Mutating a nanobody against an AraC/XylS-type helix-turn-helix protein

A single tyrosine is the only aromatic residue in a site otherwise made of polar, charged and aliphatic side chains, spread over helices and loops. The site belongs to the target, an HTH araC/xylS-type domain-containing protein from Marinithermofilum abyssi, whose sequence here may be just one domain.

Target: MFKKTTGVSPKRYLNQIRIEQAKRLLLKGDKNNTEICLMVGFNDPSHYYSVFRNMTGFSPLAFKHRHS

Starting nanobody: QVQLQESGGGLVQAGGSLRLSCAASAAVSSLSLTGWYRQAPGKERAAAAAAASSGSTIAADSVKGRFTISRDNAKNTVYLQMNSLKPEDTAVYYCAAFKEGDDLKRYWGQGTQVTVSS

Predicted structure:
Amino acid sequence: MFKKTTGVSPKRYLNQIRIEQAKRLLLKGDKNNTEICLMVGFNDPSHYYSVFRNMTGFSPLAFKHRHS
Amino acid sequence: QVQLQESGGGLVQAGGSLRLSCAASAAVSSLSLTGWYRQAPGKERAAAAAAASSGSTIAADSVKGRFTISRDNAKNTVYLQMNSLKPEDTAVYYCAAFKEGDDLKRYWGQGTQVTVSS
């Protein structure tokens, strides 16, 4: 379905969607980061931290701090 | 170091209720997320319900409307009220807590068995 995207696998694309949701929820500010992890579909907060940092260059808390 | 101790597990008939407790050695208010994971026989450990220090709560779809998580900060205790129990809720229930920072710290309890008979 998403084969036209420049070599991005379906799993990586799903993680992009999840991280975009996480960014919005972080900036909204009414949920802490580990509960956001569960809300966007990660079942392991440690894996979520890794994926978030890989895709944004910041930990979730550093990202929130930088944009507020 | 945070230590977590679960209690309140046991055997209950389908349709019944059970309340789990998790006592923490540190102030529950200092933990970003506290919650309950469960591991059914032959399955991986999965999140069931969680409460943030802000007071917000979430629950997995499979238990939404049936399980309610709450906290008593004065007693440093987190509770899971389980209603309308089903045989598929049979699992070892683990209390978990997370402390945020640049590194994420996670703490587990020892687990308490919940068995739901038909």

Every structure is modelled, and every verdict on binding is a prediction drawn from the modelled interface, not a measurement. Numbering is sequential along each chain, with no antibody scheme. Each candidate is made from and compared with the parent, the best design so far. The first parent has no reliable binding pose.

1. What does A52F do in the nanobody's CDR2? Prediction: a loss. Phenylalanine offers far more nonpolar surface than alanine, but neither the parent nor the candidate settles convincingly on the target, so no contacts explain the difference.

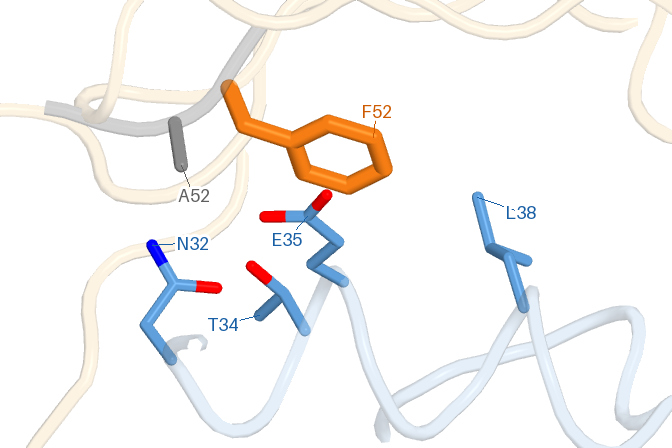
A52F near target Asn32, Thr34, Glu35 and Leu38, with the old side chain gray, the new one orange and target residues blue. The close-ups each come from a single predicted structure, whose polar contacts are dashed; the description keeps to bonds found in a majority of the models.

2. How does S54E, also in CDR2, fare? Prediction: binding weakens. A small hydroxyl side chain gives way to a longer, negatively charged one. With the nanobody's placement still uncertain, the loss cannot be traced to any target residue.

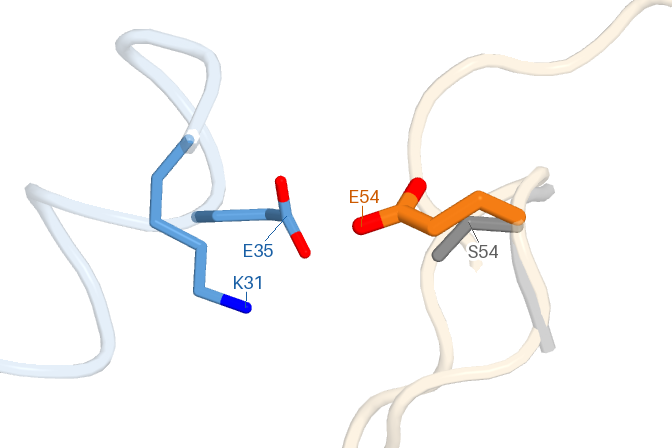
S54E near target Lys31 and Glu35, with the old binder overlaid on the new pose.

3. What follows from S53P in the same loop? Prediction: essentially no change. Proline restricts the backbone and removes a hydroxyl, but the candidate is as hard to place as its parent. The starting design stays.

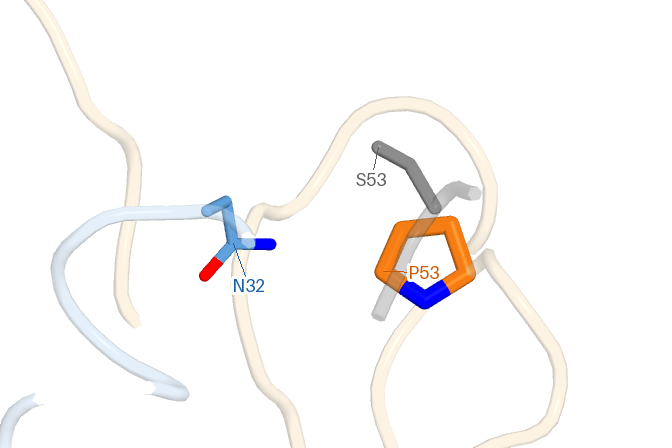
S53P near target Asn32.

4. What happens with A52F+I58Y, both in CDR2? Prediction: a large gain, and this candidate becomes the parent. A credible pose appears, with the binder's Phe52 lying against target Thr34, Glu35 and Leu38, and its Tyr58 also against Leu38. Aromatic rings suit this helix, plausibly because they cover the leucine and the nonpolar parts of its neighbors. Since A52F alone is a loss, the tyrosine appears necessary for the gain, though it is not tested alone on the starting design.

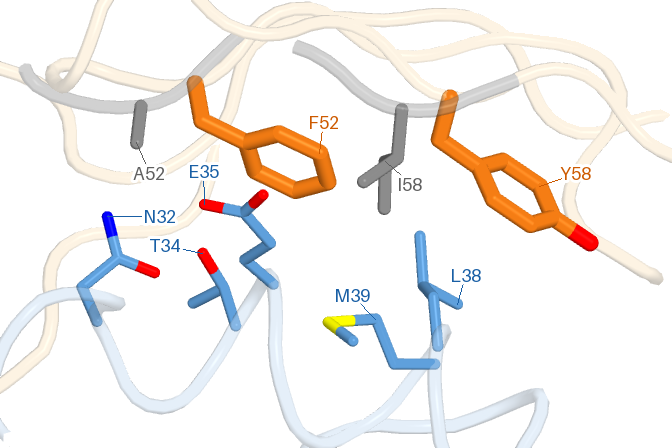
A52F+I58Y with target Asn32, Thr34, Glu35, Leu38 and Met39.

5. How does S32G+F52Y, spanning CDR1 and CDR2, compare? Prediction: a large loss. In the parent, the binder's Ser32 hydrogen-bonds through its backbone to target Asn32 and Thr34 and rests on Thr34, while Phe52 covers the adjoining helix. The candidate has no dependable pose. Glycine may loosen CDR1, or the added hydroxyl may fit poorly against the helix; the pair does not separate these possibilities.

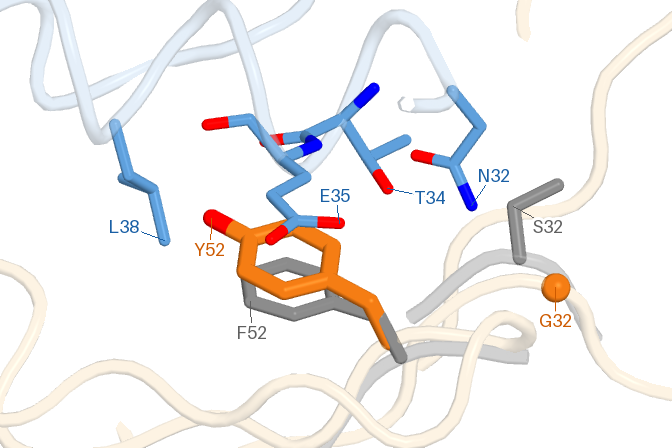
S32G+F52Y overlaid on the parent's pose, near target Asn32, Thr34, Glu35 and Leu38.

6. What is the effect of Y58N in CDR2? Prediction: binding falls sharply. The binder's Tyr58 sits against target Leu38, and with asparagine there the complex is no longer well defined. A short polar amide probably cannot replace a broad ring over a leucine. This single mutation isolates the importance of position 58.

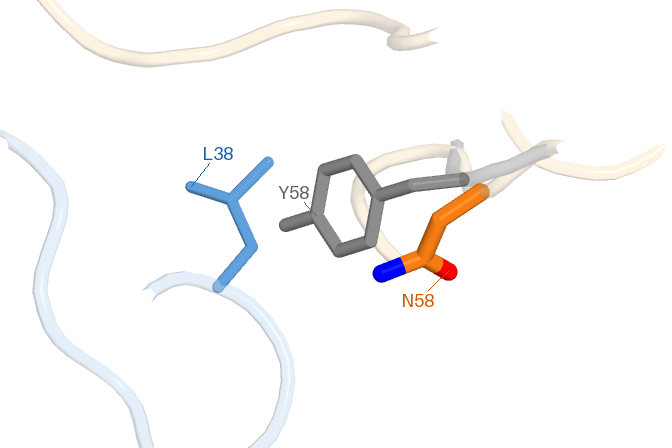
Y58N overlaid on the parent's pose, near target Leu38.

7. What does R106K do in CDR3? Prediction: binding holds about level. The binder's Arg106 hydrogen-bonds to target Ser46 and packs against it. Lysine keeps the positive charge and the hydrogen bond but gives up the packing, which suggests that this packing adds little. The parent stays.

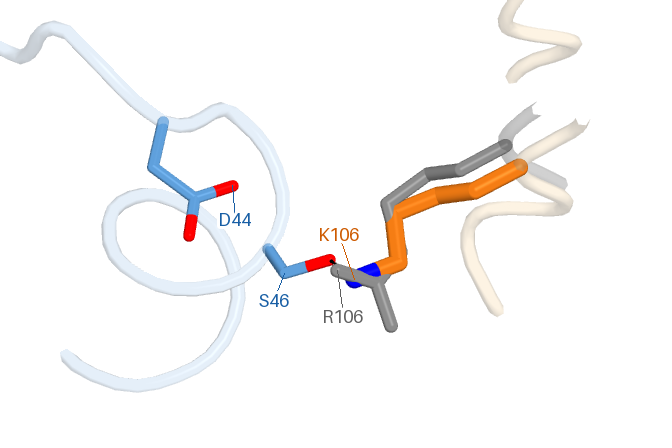
R106K with target Asp44 and Ser46.

8. Where does S32D+S56T, in CDR1 and CDR2, lead? Prediction: to a loss. The binder's Thr56 hydrogen-bonds to target Glu35 just as serine does. Its Asp32 keeps the backbone bond to target Thr34, but loses both the packing there and the backbone bond to target Asn32. The visible changes point toward the aspartate, although neither mutation is tested separately.

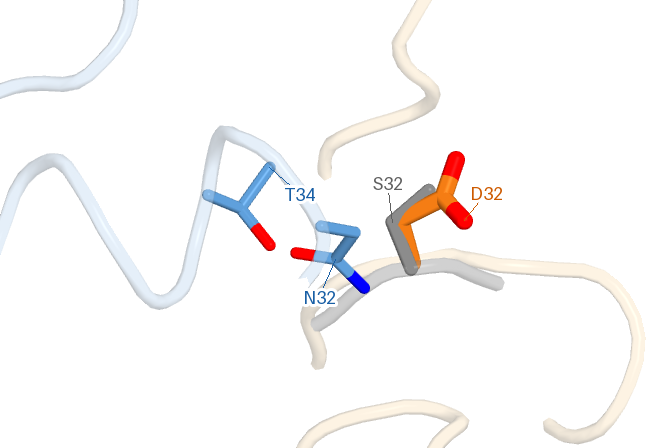
S32D with target Asn32 and Thr34.

9. What comes of L104F in CDR3? Prediction: no appreciable difference. The binder's Leu104 nestles against target Pro45, Ser46 and Tyr49, and phenylalanine keeps these partners while reaching Thr34 too. The binder's Glu100 gains packing on target Asn33 and a hydrogen bond to Tyr49. However, its Gly101 loses a backbone bond to Tyr49, and its Asp102 loses bonds to target Arg53 and Ser59. The changes appear to cancel, and leucine stays.

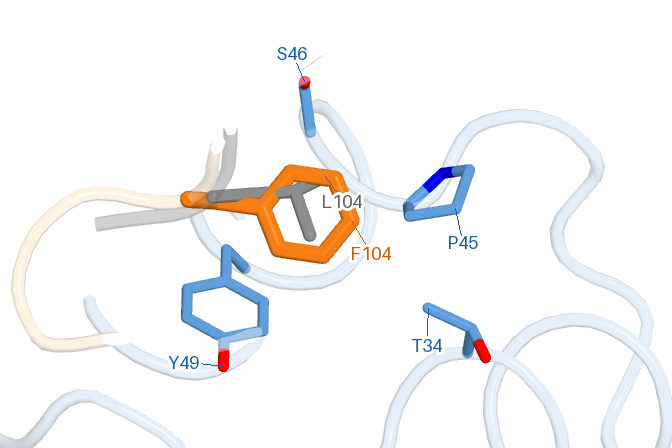
L104F with target Thr34, Pro45, Ser46 and Tyr49.

10. How does A50L in CDR2 turn out? Prediction: a large loss. The binder's Ala50 only grazes target Leu38, and with leucine in its place no trustworthy pose remains. Although leucine against leucine is usually favorable, there may be too little room beside the rings already covering that residue.

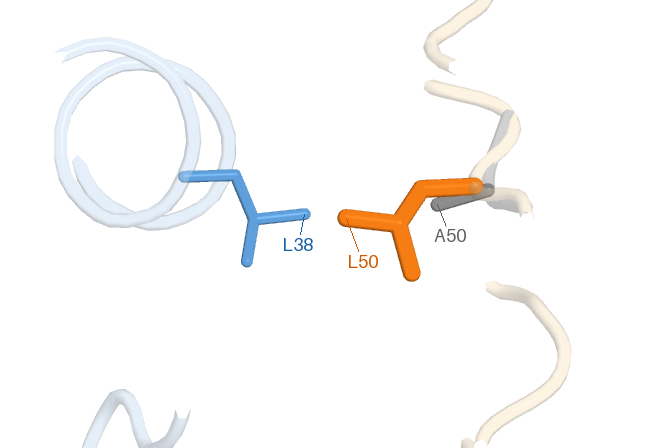
A50L overlaid on the parent's pose, near target Leu38.

11. What about Y58I+E100Q, in CDR2 and CDR3? Prediction: a steep loss. In the parent, Tyr58 covers target Leu38, while Glu100 lies against target Asn32 and Leu61 and hydrogen-bonds to the backbone of Asn33. The candidate cannot be placed with confidence. Removing the ring could be enough, given Y58N, so the cost of neutralizing the glutamate remains unknown.

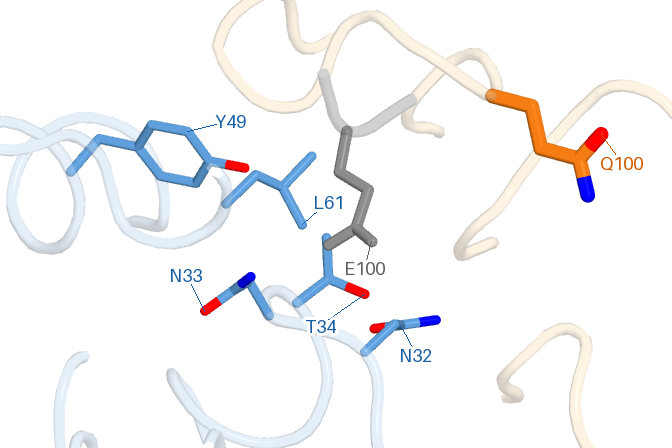
E100Q overlaid on the parent's pose, near target Asn32, Asn33, Thr34, Tyr49 and Leu61.

12. How does S32D+F52A, in CDR1 and CDR2, perform? Prediction: a loss. The binder's Ala52 reaches only target Glu35, leaving Thr34 and Leu38, while its Asp32 rests on target Asn32 without serine's backbone bonds. The binder's Leu33 now meets Leu38, and its Asp102 loses a hydrogen bond to target Ser59. Either mutation may contribute. A pose survives with Tyr58 still present, so a ring at position 52 is not strictly required for docking.

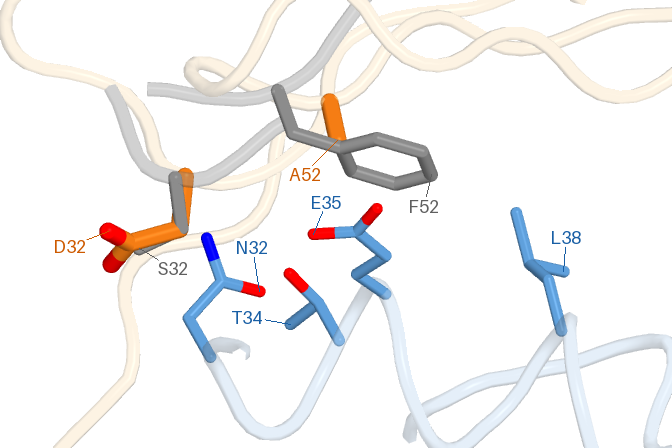
S32D+F52A with target Asn32, Thr34, Glu35 and Leu38.

13. What results from Y58L+D103Q, in CDR2 and CDR3? Prediction: binding drops heavily. The parent's Tyr58 packs against target Leu38 and its Asp103 forms a salt bridge with target Arg53, whereas the candidate has no convincing pose. Both the ring and the charge are gone, so neither takes sole blame. Still, every replacement of Tyr58, polar or aliphatic, accompanies a large predicted loss.

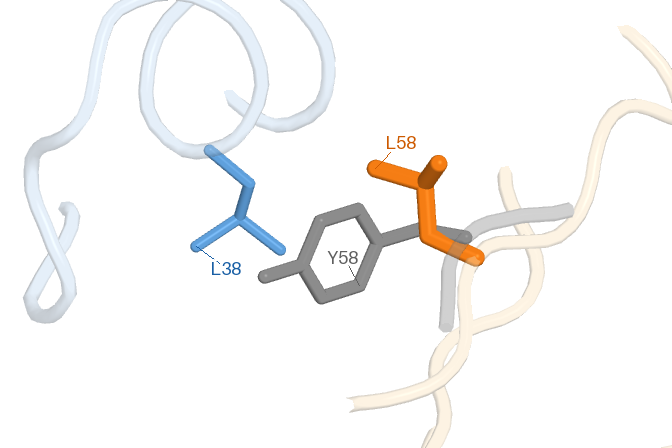
Y58L near target Leu38.

14. What does R106A do in CDR3? Prediction: a gain, making this the new parent. Arginine's hydrogen bond and packing with target Ser46 shrink to a glancing touch, and the binder's Ser54 also loses its hydrogen bond to target Glu35. These contacts do not explain the improvement. Since lysine is neutral and alanine helps, one possibility is that a long, positively charged side chain costs more here than its hydrogen bond repays.

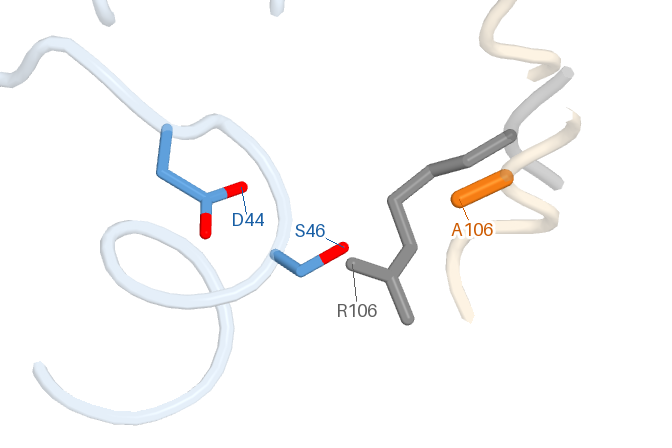
R106A with target Asp44 and Ser46.

15. What is the effect of L33R in CDR1? Prediction: a large loss. The binder's Leu33 rests on target Thr34, and arginine leaves the nanobody without a reliable placement. A long, charged side chain may be difficult to accommodate so close to the target helix.

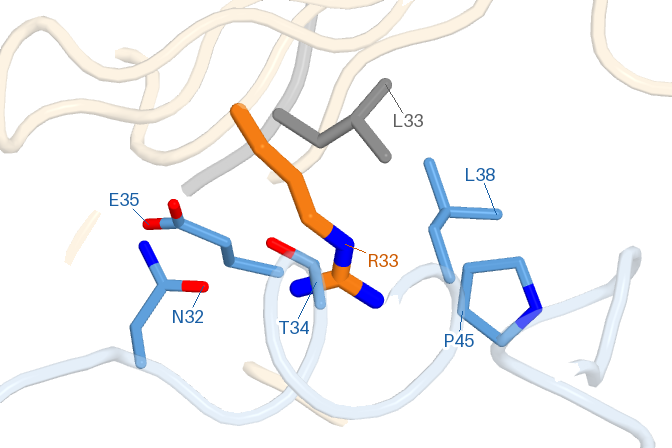
L33R overlaid on the parent's pose, near target Asn32, Thr34, Glu35, Leu38 and Pro45.

16. How does L33H fare at that position? Prediction: a loss. Histidine keeps the packing on target Thr34, hydrogen-bonds to it and reaches Leu38. The binder's Glu100 also meets Thr34, its framework Ala46 meets target Asn43, and its framework Tyr37 trades a hydrogen bond with the Asn43 backbone for packing on Pro45. Meanwhile, the binder's Ser32 loses its hold on Thr34. The added contacts bring no net benefit, perhaps because the rigid ring fits awkwardly.

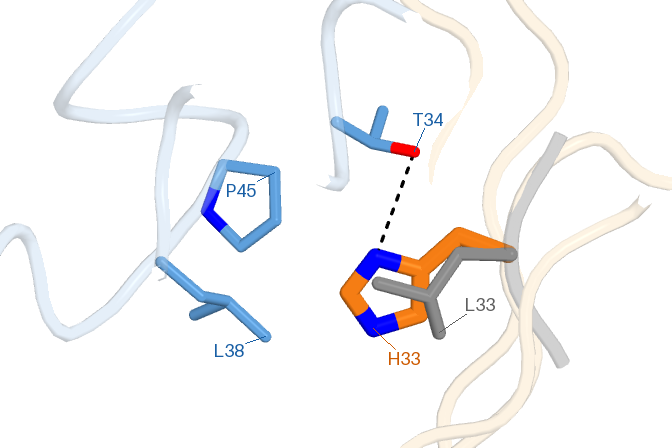
L33H with target Thr34, Leu38 and Pro45.

17. And what does L33Q do there? Prediction: a gain, and the candidate becomes the parent. Glutamine packs on target Thr34 and hydrogen-bonds to its backbone, while the binder's framework Glu44 gains a hydrogen bond to target Asn43. The binder's Ser32, Tyr37 and Ala46 change contacts just as with histidine, so those shifts cannot explain the opposite outcomes. A flexible, neutral amide may reach the target backbone without histidine's rigidity or arginine's length and charge.

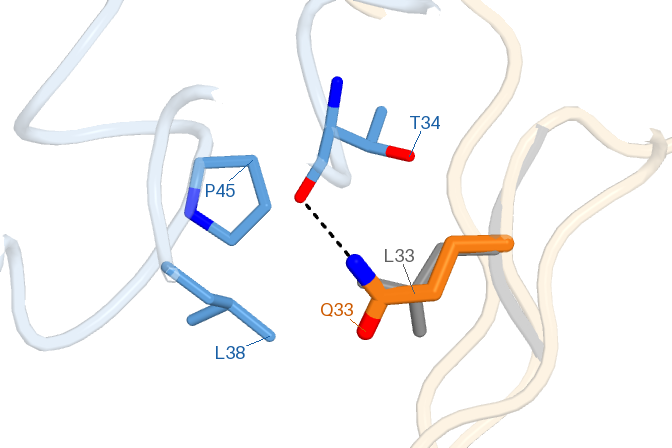
L33Q with target Thr34, Leu38 and Pro45.

18. What happens with D103E in CDR3? Prediction: little or no change. The binder's Asp103 forms a salt bridge with target Arg53, whereas the longer glutamate loses it and merely brushes target Tyr49. That bridge therefore seems dispensable, at least while the negative charge remains. Aspartate stays.

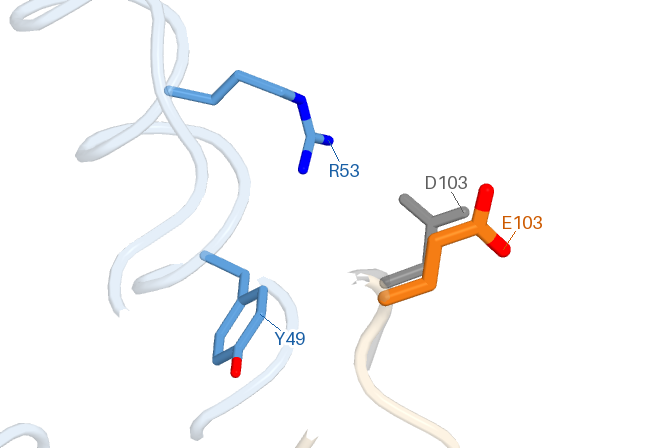
D103E with target Tyr49 and Arg53.

The best design overall is candidate 17, which carries L33Q+A52F+I58Y+R106A. It represents a large predicted gain over the start, with a modelled interface of moderate confidence.

Final nanobody: QVQLQESGGGLVQAGGSLRLSCAASAAVSSLSQTGWYRQAPGKERAAAAAAFSSGSTYAADSVKGRFTISRDNAKNTVYLQMNSLKPEDTAVYYCAAFKEGDDLKAYWGQGTQVTVSS

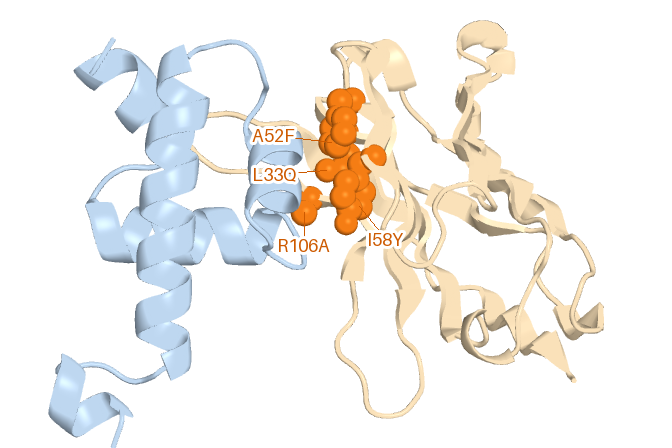
The whole final complex, with the target pale blue, the binder pale orange and side chains that differ from the start as orange spheres.

The predictions favor aromatic cover for the target helix bearing Thr34, Glu35 and Leu38. The binder's Tyr58 has the strongest support, with Phe52 beside it and a small alanine at position 50. They favor a neutral, flexible glutamine at binder position 33 to bond with the Thr34 backbone, and alanine at 106 near target Ser46.

Around these, the binder's Ser32 and Ser53 hydrogen-bond to target Asn32, and its Ser56 to Glu35. In CDR3, Phe98 rests on target Pro45, and position 104 takes leucine or phenylalanine against Pro45, Ser46 and Tyr49. The binder's Glu100 to Asp103 make polar contacts with target Asn33, Tyr49, Arg53 and Ser59, with either acid tolerated at 103. Framework residues add contacts at target Leu38 and from Asn43 to Pro45. Many of these supporting contacts are never tested individually.

The predictions disfavor losing the ring at binder position 58, placing leucine at 50, and placing arginine or histidine at 33. Replacing the binder's Ser32 or Phe52 also accompanies predicted losses, though only in paired mutations.